Interviewer: The target is a bacterial transaldolase, with this sequence: MKFFIDTANIEQIKEAKDLGILAGVTTNPSLVAKEGVDFHDRLREITSVVTEDSVSAEVIALDAEGMIKEGKELAAIAPNITVKVPMTTEA

The starting antibody Fv, numbered sequentially along each chain, is: VH: EVQLVESGGGLVQPGGSLRLSCATSGYTFTDYIIHWMRQAPGKGLEWVAGINSKTGKKSHNQRFMDRFTISVDKSTSTAYMQMNSLRAEDTAVYYCARNFFGGPPYSSSAFDVWGQGTLVTVSS VL: DIQMTQSPSSLSASVGDRVTITCRASQDVVYRLNWYQQKPGKAPKLLIYYADYLESGVPSRFSGSGSGTDYTLTISSLQPEDFATYYCQQKWDYPYTFGQGTKVEIK

Co-folded model of the target and the binder:
Amino acid sequence: MKFFIDTANIEQIKEAKDLGILAGVTTNPSLVAKEGVDFHDRLREITSVVTEDSVSAEVIALDAEGMIKEGKELAAIAPNITVKVPMTTEA
Amino acid sequence: EVQLVESGGGLVQPGGSLRLSCATSGYTFTDYIIHWMRQAPGKGLEWVAGINSKTGKKSHNQRFMDRFTISVDKSTSTAYMQMNSLRAEDTAVYYCARNFFGGPPYSSSAFDVWGQGTLVTVSS
Amino acid sequence: DIQMTQSPSSLSASVGDRVTITCRASQDVVYRLNWYQQKPGKAPKLLIYYADYLESGVPSRFSGSGSGTDYTLTISSLQPEDFATYYCQQKWDYPYTFGQGTKVEIK
Repeated sequence: MKFFIDTANIEQIKEAKDLGILAGVTTNPSLVAKEGVDFHDRLREITSVVTEDSVSAEVIALDAEGMIKEGKELAAIAPNITVKVPMTTEA
Repeated sequence: EVQLVESGGGLVQPGGSLRLSCATSGYTFTDYIIHWMRQAPGKGLEWVAGINSKTGKKSHNQRFMDRFTISVDKSTSTAYMQMNSLRAEDTAVYYCARNFFGGPPYSSSAFDVWGQGTLVTVSS
Repeated sequence: DIQMTQSPSSLSASVGDRVTITCRASQDVVYRLNWYQQKPGKAPKLLIYYADYLESGVPSRFSGSGSGTDYTLTISSLQPEDFATYYCQQKWDYPYTFGQGTKVEIK
């Protein structure tokens, strides 16, 4: 049985991969902020460890143009990134 | 008021050493990366290194990493750069700047506040 | 290393002119492109971040645009306080690099 894990902790991700239980990773700016690291940098670290399984990353820009730019940036980091867009646009 | 103040610059002979300080105030030190840039007289800007003030994680421009080392002291909200084996081409104004790291990509993409710089002159 | 090339290296302009400065990266920097202003004897000041976001307190006559490898800083109506050197900077990948600068002078 394999799991999606909701984290930005690189050591937890490495452990789950090493145990063979990792189906994918979900992360977001809030989880990354708890780790005390930059979102862009941490996402690069995560995708260097999780190269084949899905990595889902959430954008949090407040308008549609910003969400598109964020999404393109995140998708450009690695081919296995799935960008999650919140239902709130332009506030 | 957010402030970064560099100090420790001065005149030094080739082969000498200096330690630069970046004293910070007016914000939460551990929410930011501190970066060091330099600017030779009449020239452009060059990124030297950065350090995450919370975790101590460092990033270096490989051109300098054998001679320049960086550190932070959380208790004094101060960053340091130790420069060794200085050469004439290291003559420059050295700046520190902060870079937010706890948010979405757009909020962490830039160096938003800089210090005034400290001049390092390497000359016989 | 990602090379950042600004054009022009210098320009002369009059108050009220529209000024355009371009920055070309040697590879895609995916909107992680910033613009700084520097006056003589002063530290750089952030103007534009993430390609086109205006930094707080920066006049709205400044704007950024672009994507991929090509980015532009525009000053819609040049003011006396805008005579300075402007730098683009990428923060996509290490080492972070700056353009060589564009000096804007009074004609």

Designer: All structures and outcomes here come from comparing computer predictions, not from measurements.

Interviewer: The first design changes VH Pro104 to Tyr and VL Trp92 to Leu. What do the old residues touch?

Designer: Pro104, in CDR-H3, rests on target Ile60. Trp92, in CDR-L3, covers target His40, Arg44, Ala76 and Ile77, with backbone hydrogen bonds to the first two. The pair is predicted to be harmful, and no reliable pose emerges. Leucine may be too small for that patch, or tyrosine may reshape the loop.

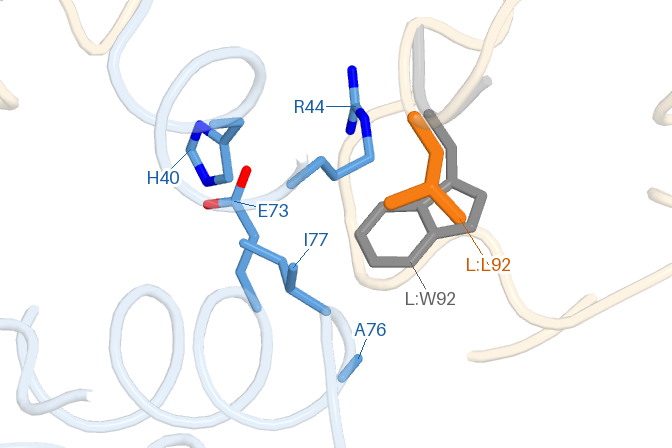
VL Trp92 to Leu near target His40, Arg44 and Ile77, with the old side chain gray, the new orange and the target blue. Each close-up shows one of several predicted models, with close polar atoms joined by dashes; some don't hold up in repeat predictions, and the text doesn't count them.

Interviewer: What about VL Val30 to Leu with VL Tyr31 to Val?

Designer: In CDR-L1, Val30 contacts target Glu73 and Ala76, while Tyr31 lies against target Lys69 and Lys72. Predicted affinity decreases sharply, and the placement becomes uncertain. Valine probably cannot cover the lysines' long carbon chains as a ring does.

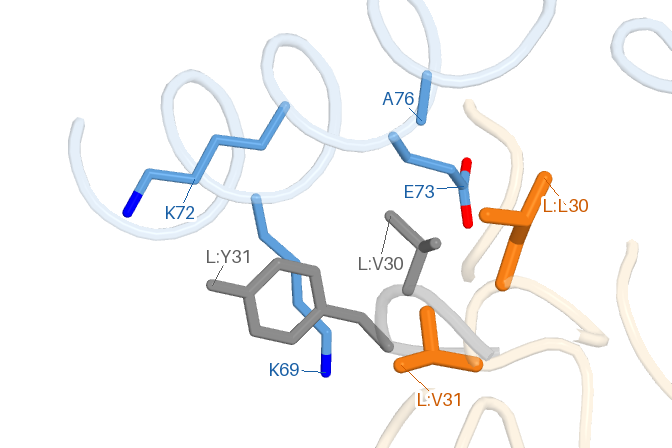
VL Val30 to Leu and Tyr31 to Val, with target Lys69, Lys72, Glu73 and Ala76.

Interviewer: And VH Phe100 to Ile, VL Val30 to Ala and VL Tyr50 to Phe?

Designer: Phe100 grazes target Asp38, and Val30 meets target Glu73 and Ala76. Tyr50, in CDR-L2, packs against and hydrogen-bonds to target Lys69 and Glu73. This ranks worse, without a dependable pose. Phenylalanine lacks the hydroxyl that can bond to Glu73, which is one possible cause.

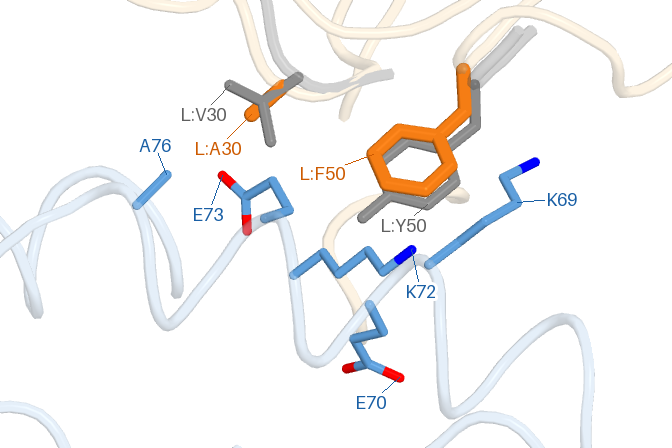
VL Tyr50 to Phe and Val30 to Ala, with target Lys69, Glu73 and Ala76.

Interviewer: Suppose VL Tyr50 to Phe comes with VH Ser108 to Glu.

Designer: Ser108 hydrogen-bonds to target Asp38, and Tyr50 to target Lys69 and Glu73. Computed binding goes down, and the pose is unresolved. Besides the missing tyrosine hydroxyl, a glutamate beside Asp38 could bring repulsion.

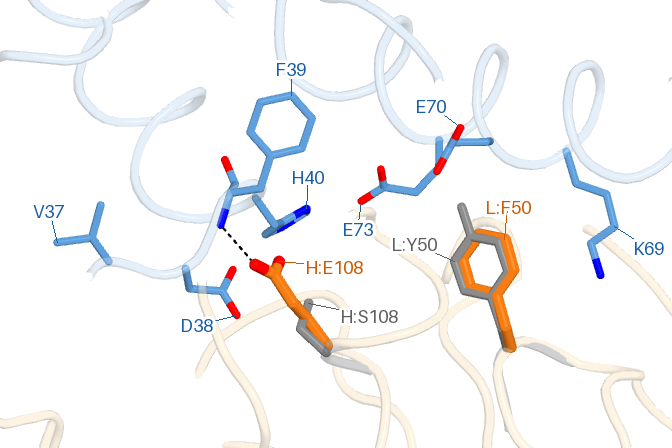
VL Tyr50 to Phe and VH Ser108 to Glu, with target Asp38, Lys69 and Glu73.

Interviewer: Next come VH Thr55 to Lys, VH Tyr106 to Ile and VL Arg32 to Lys.

Designer: Thr55, in CDR-H2, brushes target Glu35 and Gly36, and Tyr106 leans on target Glu70. Arg32 contacts target His40 and forms a salt bridge with Glu73. Predicted affinity increases, making this the parent sequence. Lys55 packs against Gly36, Lys32 keeps the salt bridge, and Ile106 adds target Gly66 and a backbone hydrogen bond to Glu70. A closer fit may outweigh the loss of VH Ser108's bond to target Asp38, though no single edit can take credit.

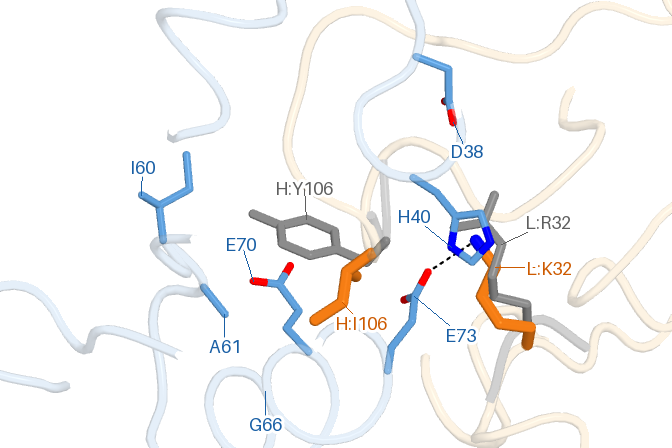
VL Arg32 to Lys and VH Tyr106 to Ile, with target His40, Gly66, Glu70 and Glu73.

Interviewer: How do VH Pro105 to Arg, VL Val30 to Ile and VL Asp52 to Lys fare?

Designer: Pro105 sits against target Phe39, Glu70 and Glu73, and Val30 against target Lys72, Glu73 and Ala76. Asp52 is near target Glu65 and pairs with Lys69. The design ranks far worse and has no trustworthy pose. Lysine facing Lys69 could turn attraction into repulsion, and arginine may crowd the proline's site.

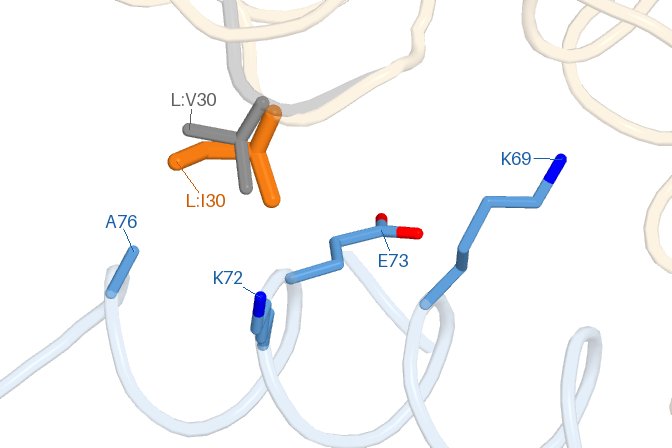
VL Val30 to Ile, laid onto the parent's pose, with target Lys72, Glu73 and Ala76.

Interviewer: What of VH Lys57 to Glu with VH Pro105 to Asn?

Designer: Lys57 forms a salt bridge with target Glu45, and Pro105 touches target Phe39, Glu70 and Glu73. The pair is predicted to be harmless, with no clear gain, so the parent stays. Asn105 adds hydrogen bonds to both glutamates. Glu57 contacts target Val37 and pairs with Arg42, but nears the like-charged Glu35, so gains and costs may cancel.

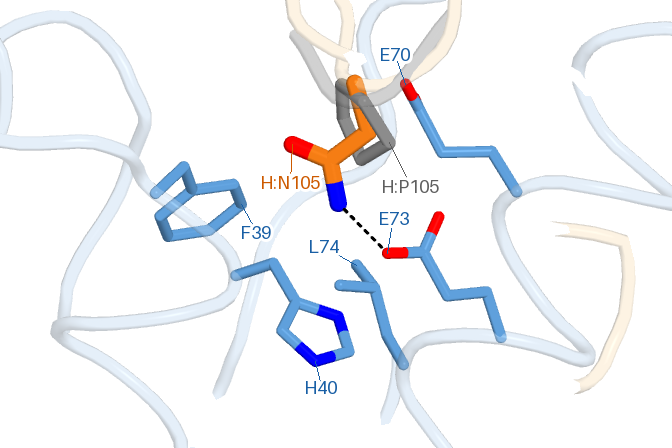
VH Pro105 to Asn, with target Phe39, Glu70 and Glu73.

Interviewer: And VH Gly103 to Ala with VL Tyr31 to His?

Designer: Gly103 skims target Pro29 and Phe39, while Tyr31 covers target Lys69 and Lys72. Computed binding goes down. Ala103 reaches target Ile60 and His31 retains both lysines, so the contacts don't explain the decline.

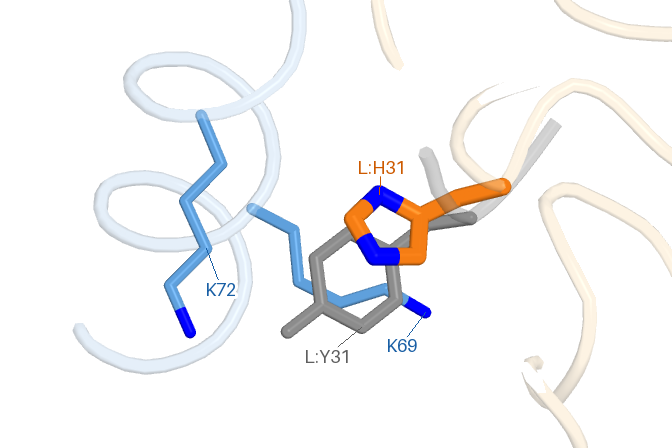
VL Tyr31 to His, with target Lys69 and Lys72.

Interviewer: What happens with VH Asn52 to Ser and VH Lys57 to Glu?

Designer: Asn52 hydrogen-bonds to the backbone of target Gly36, and Lys57 pairs with target Glu45. This ranks far better and becomes the parent sequence. Ser52 keeps the bond, and Glu57 meets target Val37 and Arg42. Nearby, VH Lys54 gains a hydrogen bond to target Ala33's backbone, and VH Lys55 a salt bridge with target Glu35. The smaller serine may let CDR-H2 settle, but it is never tried alone.

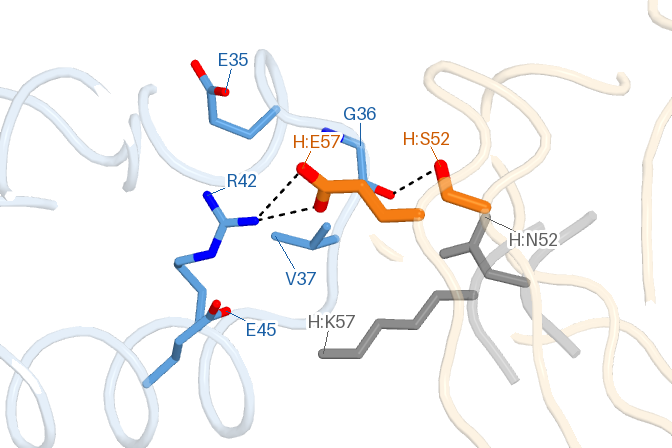
VH Lys57 to Glu and Asn52 to Ser, with target Glu35, Gly36, Val37, Arg42 and Glu45.

Interviewer: Take VH Pro104 to Val with VL Tyr31 to Leu.

Designer: Pro104 contacts target Ile60, and Tyr31 spans target Lys69 and Lys72. Predicted affinity decreases. Val104 keeps Ile60, but Leu31 holds only Lys69. VL Val30 also loses Lys72, and VL Tyr50 its backbone bond to Lys69, suggesting a looser grip on this helix.

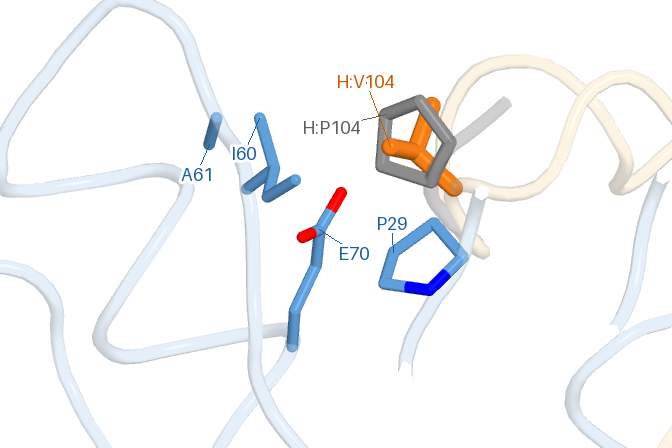
VH Pro104 to Val, with target Pro29, Ile60 and Glu70.

Interviewer: What about VH Lys54 to Ser, VH Ile106 to Tyr and VL Tyr31 to Leu?

Designer: Lys54 engages target Ala33 and Gly36, Ile106 target Gly66 and Glu70, and Tyr31 the two target lysines. Together the edits are predicted to be very harmful, leaving no credible pose. Serine is probably too short to reach Ala33, though all three edits disturb existing contacts.

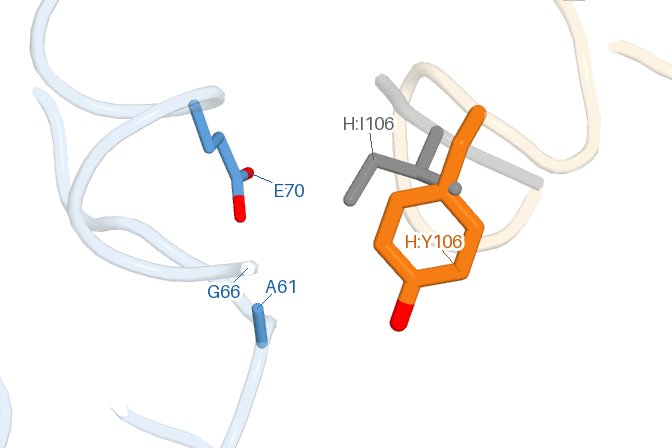
VH Ile106 to Tyr, with target Ala61, Gly66 and Glu70.

Interviewer: And VH Gly103 to Thr with VL Tyr31 to Ser?

Designer: Gly103 lightly touches target Pro29, and Tyr31 lies along target Lys69 and Lys72. Computed binding goes down steeply. Ser31 only grazes Lys69. Thr103 presses on Pro29 and target Ile60, while VH Pro104 loses Ile60 and VH Ile106 loses target Gly66 and its bond to Glu70. The added bulk may displace CDR-H3.

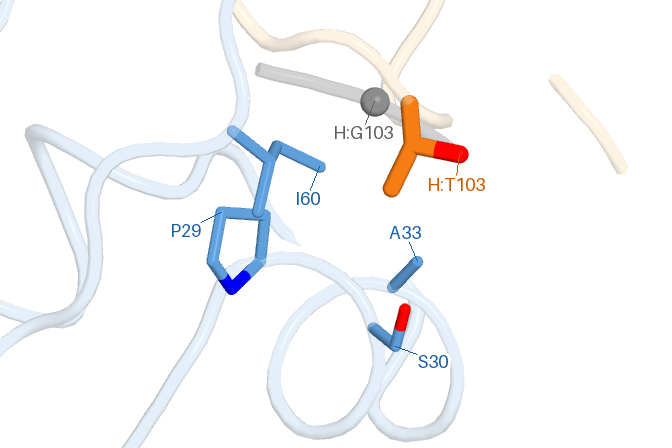
VH Gly103 to Thr, with target Pro29, Ala33 and Ile60.

Interviewer: How about VH Lys55 to His with VH Pro105 to Asn?

Designer: Lys55 pairs with target Glu35, and Pro105 rests on target Phe39 and Glu70. Predicted affinity is essentially unchanged, and the parent stays. His55 trades the salt bridge for a hydrogen bond to target Lys34's backbone, and Asn105 bonds to Glu70 and Glu73. VL Tyr50 loses a bond to target Lys69, so the exchanges may balance.

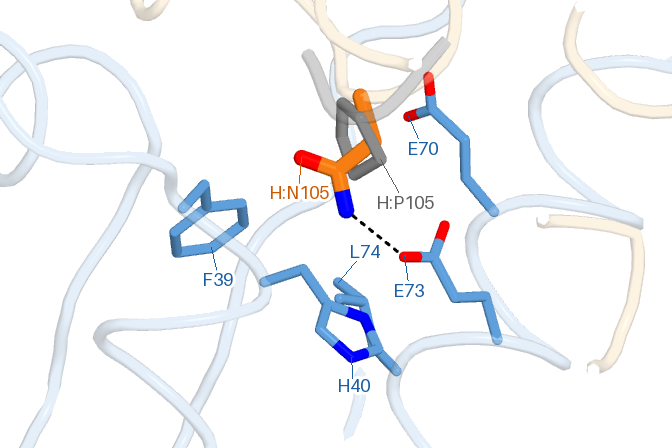
VH Pro105 to Asn, with target Phe39, His40, Glu70 and Glu73.

Interviewer: Now VH Pro105 to Asn comes with VH Ser107 to Arg.

Designer: Pro105 contacts target Phe39 and Glu70, while Ser107 has no lasting contact. The pair is predicted to be helpful and gives the new parent sequence. Asn105 hydrogen-bonds to Glu70 and Glu73, and Arg107 reaches target Leu62, although a few neighboring contacts lapse. Arginine's length may supply useful packing, but the gain belongs to the pair.

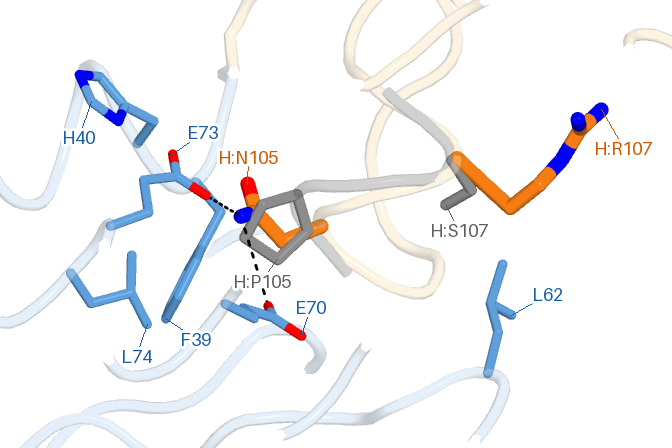
VH Pro105 to Asn and Ser107 to Arg, with target Phe39, Leu62, Glu70 and Glu73.

Interviewer: What about VL Tyr49 to Ser and VL Lys91 to Gly?

Designer: Framework Tyr49 brushes target Leu62, and Lys91, in CDR-L3, forms a salt bridge with target Asp38. The design ranks much worse. Neither replacement holds a contact, and VH Asn105 loses its packing on target Phe39 and Glu70. The missing charge pair probably matters, and both large side chains may support CDR-H3.

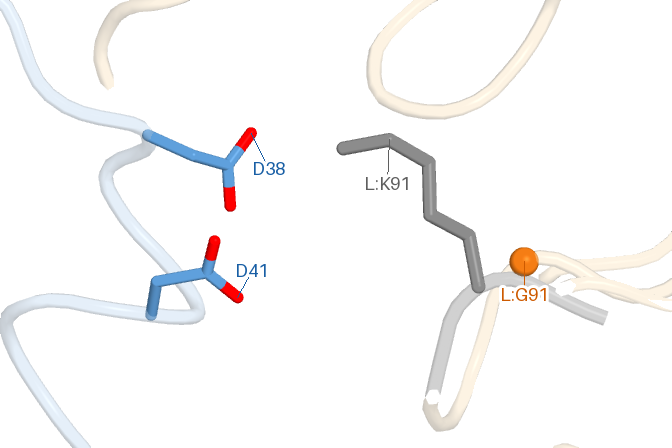
VL Lys91 to Gly, with target Asp38 and Asp41.

Interviewer: And VH Glu57 to Pro, VH Ser108 to Ile and VL Tyr96 to Phe?

Designer: Glu57 lies on target Val37, Ser108 grazes target Asp38, and Tyr96 hydrogen-bonds to target Asp41. Predicted affinity decreases greatly. Pro57 retains Val37, but Ile108 and Phe96 make no stable contact, and VH Ile33 loses Val37 and Asp38. Removing two hydroxyls near aspartates plausibly hurts, and proline may strain CDR-H2.

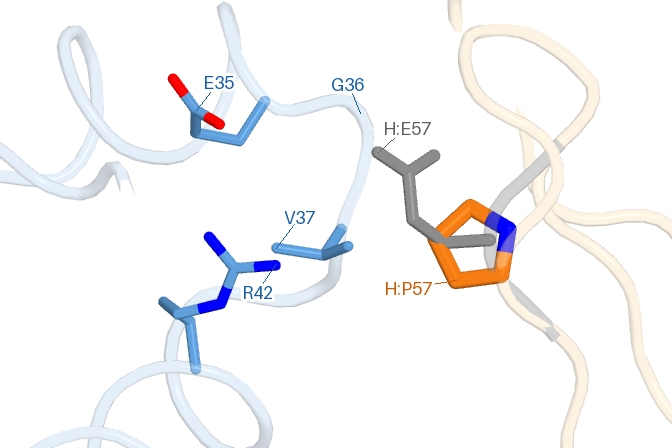
VH Glu57 to Pro, with target Glu35, Val37 and Arg42.

Interviewer: What do VH Asn105 to Pro, VL Val30 to Ile and VL Tyr96 to Phe do?

Designer: Asn105 hydrogen-bonds to target Glu70 and Glu73, Val30 touches target Lys72 and Glu73, and Tyr96 bonds to target Asp41. Computed binding goes down. Ile30 adds target Ala76, but Pro105 and Phe96 cannot make those side-chain hydrogen bonds, which likely outweighs the extra packing.

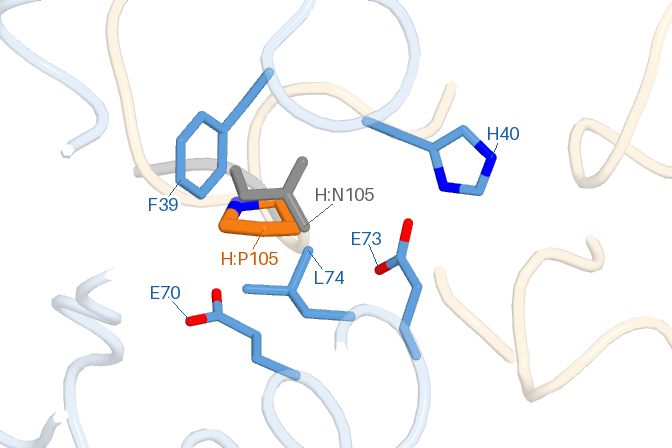
VH Asn105 to Pro, with target Phe39, Glu70 and Glu73.

Interviewer: Which design is best overall?

Designer: The current parent, which ranks far better than the start and has a confidently predicted interface. It carries VH Asn52 to Ser, Thr55 to Lys, Lys57 to Glu, Pro105 to Asn, Tyr106 to Ile and Ser107 to Arg, plus VL Arg32 to Lys. Its sequence is: VH: EVQLVESGGGLVQPGGSLRLSCATSGYTFTDYIIHWMRQAPGKGLEWVAGISSKKGEKSHNQRFMDRFTISVDKSTSTAYMQMNSLRAEDTAVYYCARNFFGGPNIRSSAFDVWGQGTLVTVSS VL: DIQMTQSPSSLSASVGDRVTITCRASQDVVYKLNWYQQKPGKAPKLLIYYADYLESGVPSRFSGSGSGTDYTLTISSLQPEDFATYYCQQKWDYPYTFGQGTKVEIK

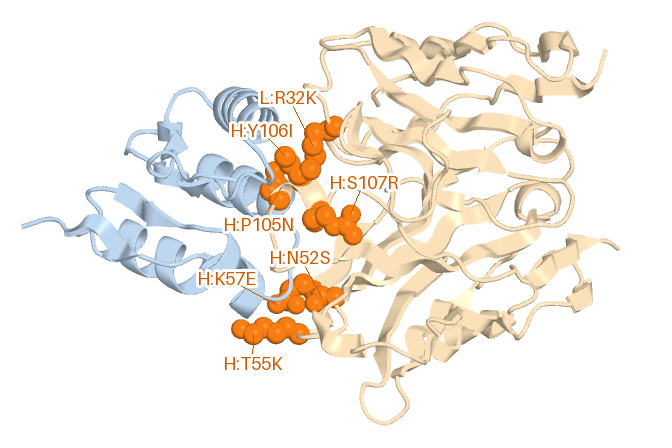
The final complex, with the target pale blue, the binder pale orange and side chains that differ from the start as orange spheres.

Interviewer: What does this target want from a binder?

Designer: The predictions favor positive or hydrogen-bonding partners for its acidic residues: VH Lys55 for target Glu35, VL Lys91 for Asp38, VL Tyr94 and Tyr96 for Asp41, and VH Asn105 with VL Lys32 and Tyr50 for the Glu70 and Glu73 patch. They favor aromatic cover, from VL Tyr31 over target Lys69 and Lys72 and VL Trp92 over target His40, Arg44 and Ile77, with VL Asp52 balancing Lys69.

Around target Gly36 and Val37, they prefer a small donor at VH 52 together with Glu57, keeping Lys54. In CDR-H3, they prefer Gly103, Pro104, Ile106 and Arg107 along the surface around target Ile60, Leu62 and Gly66.

They argue against shrinking those aromatics, stripping hydroxyls beside acids, reversing the charge at VL 52 or enlarging VH Gly103. Since every design combines edits, each single-position preference remains an inference.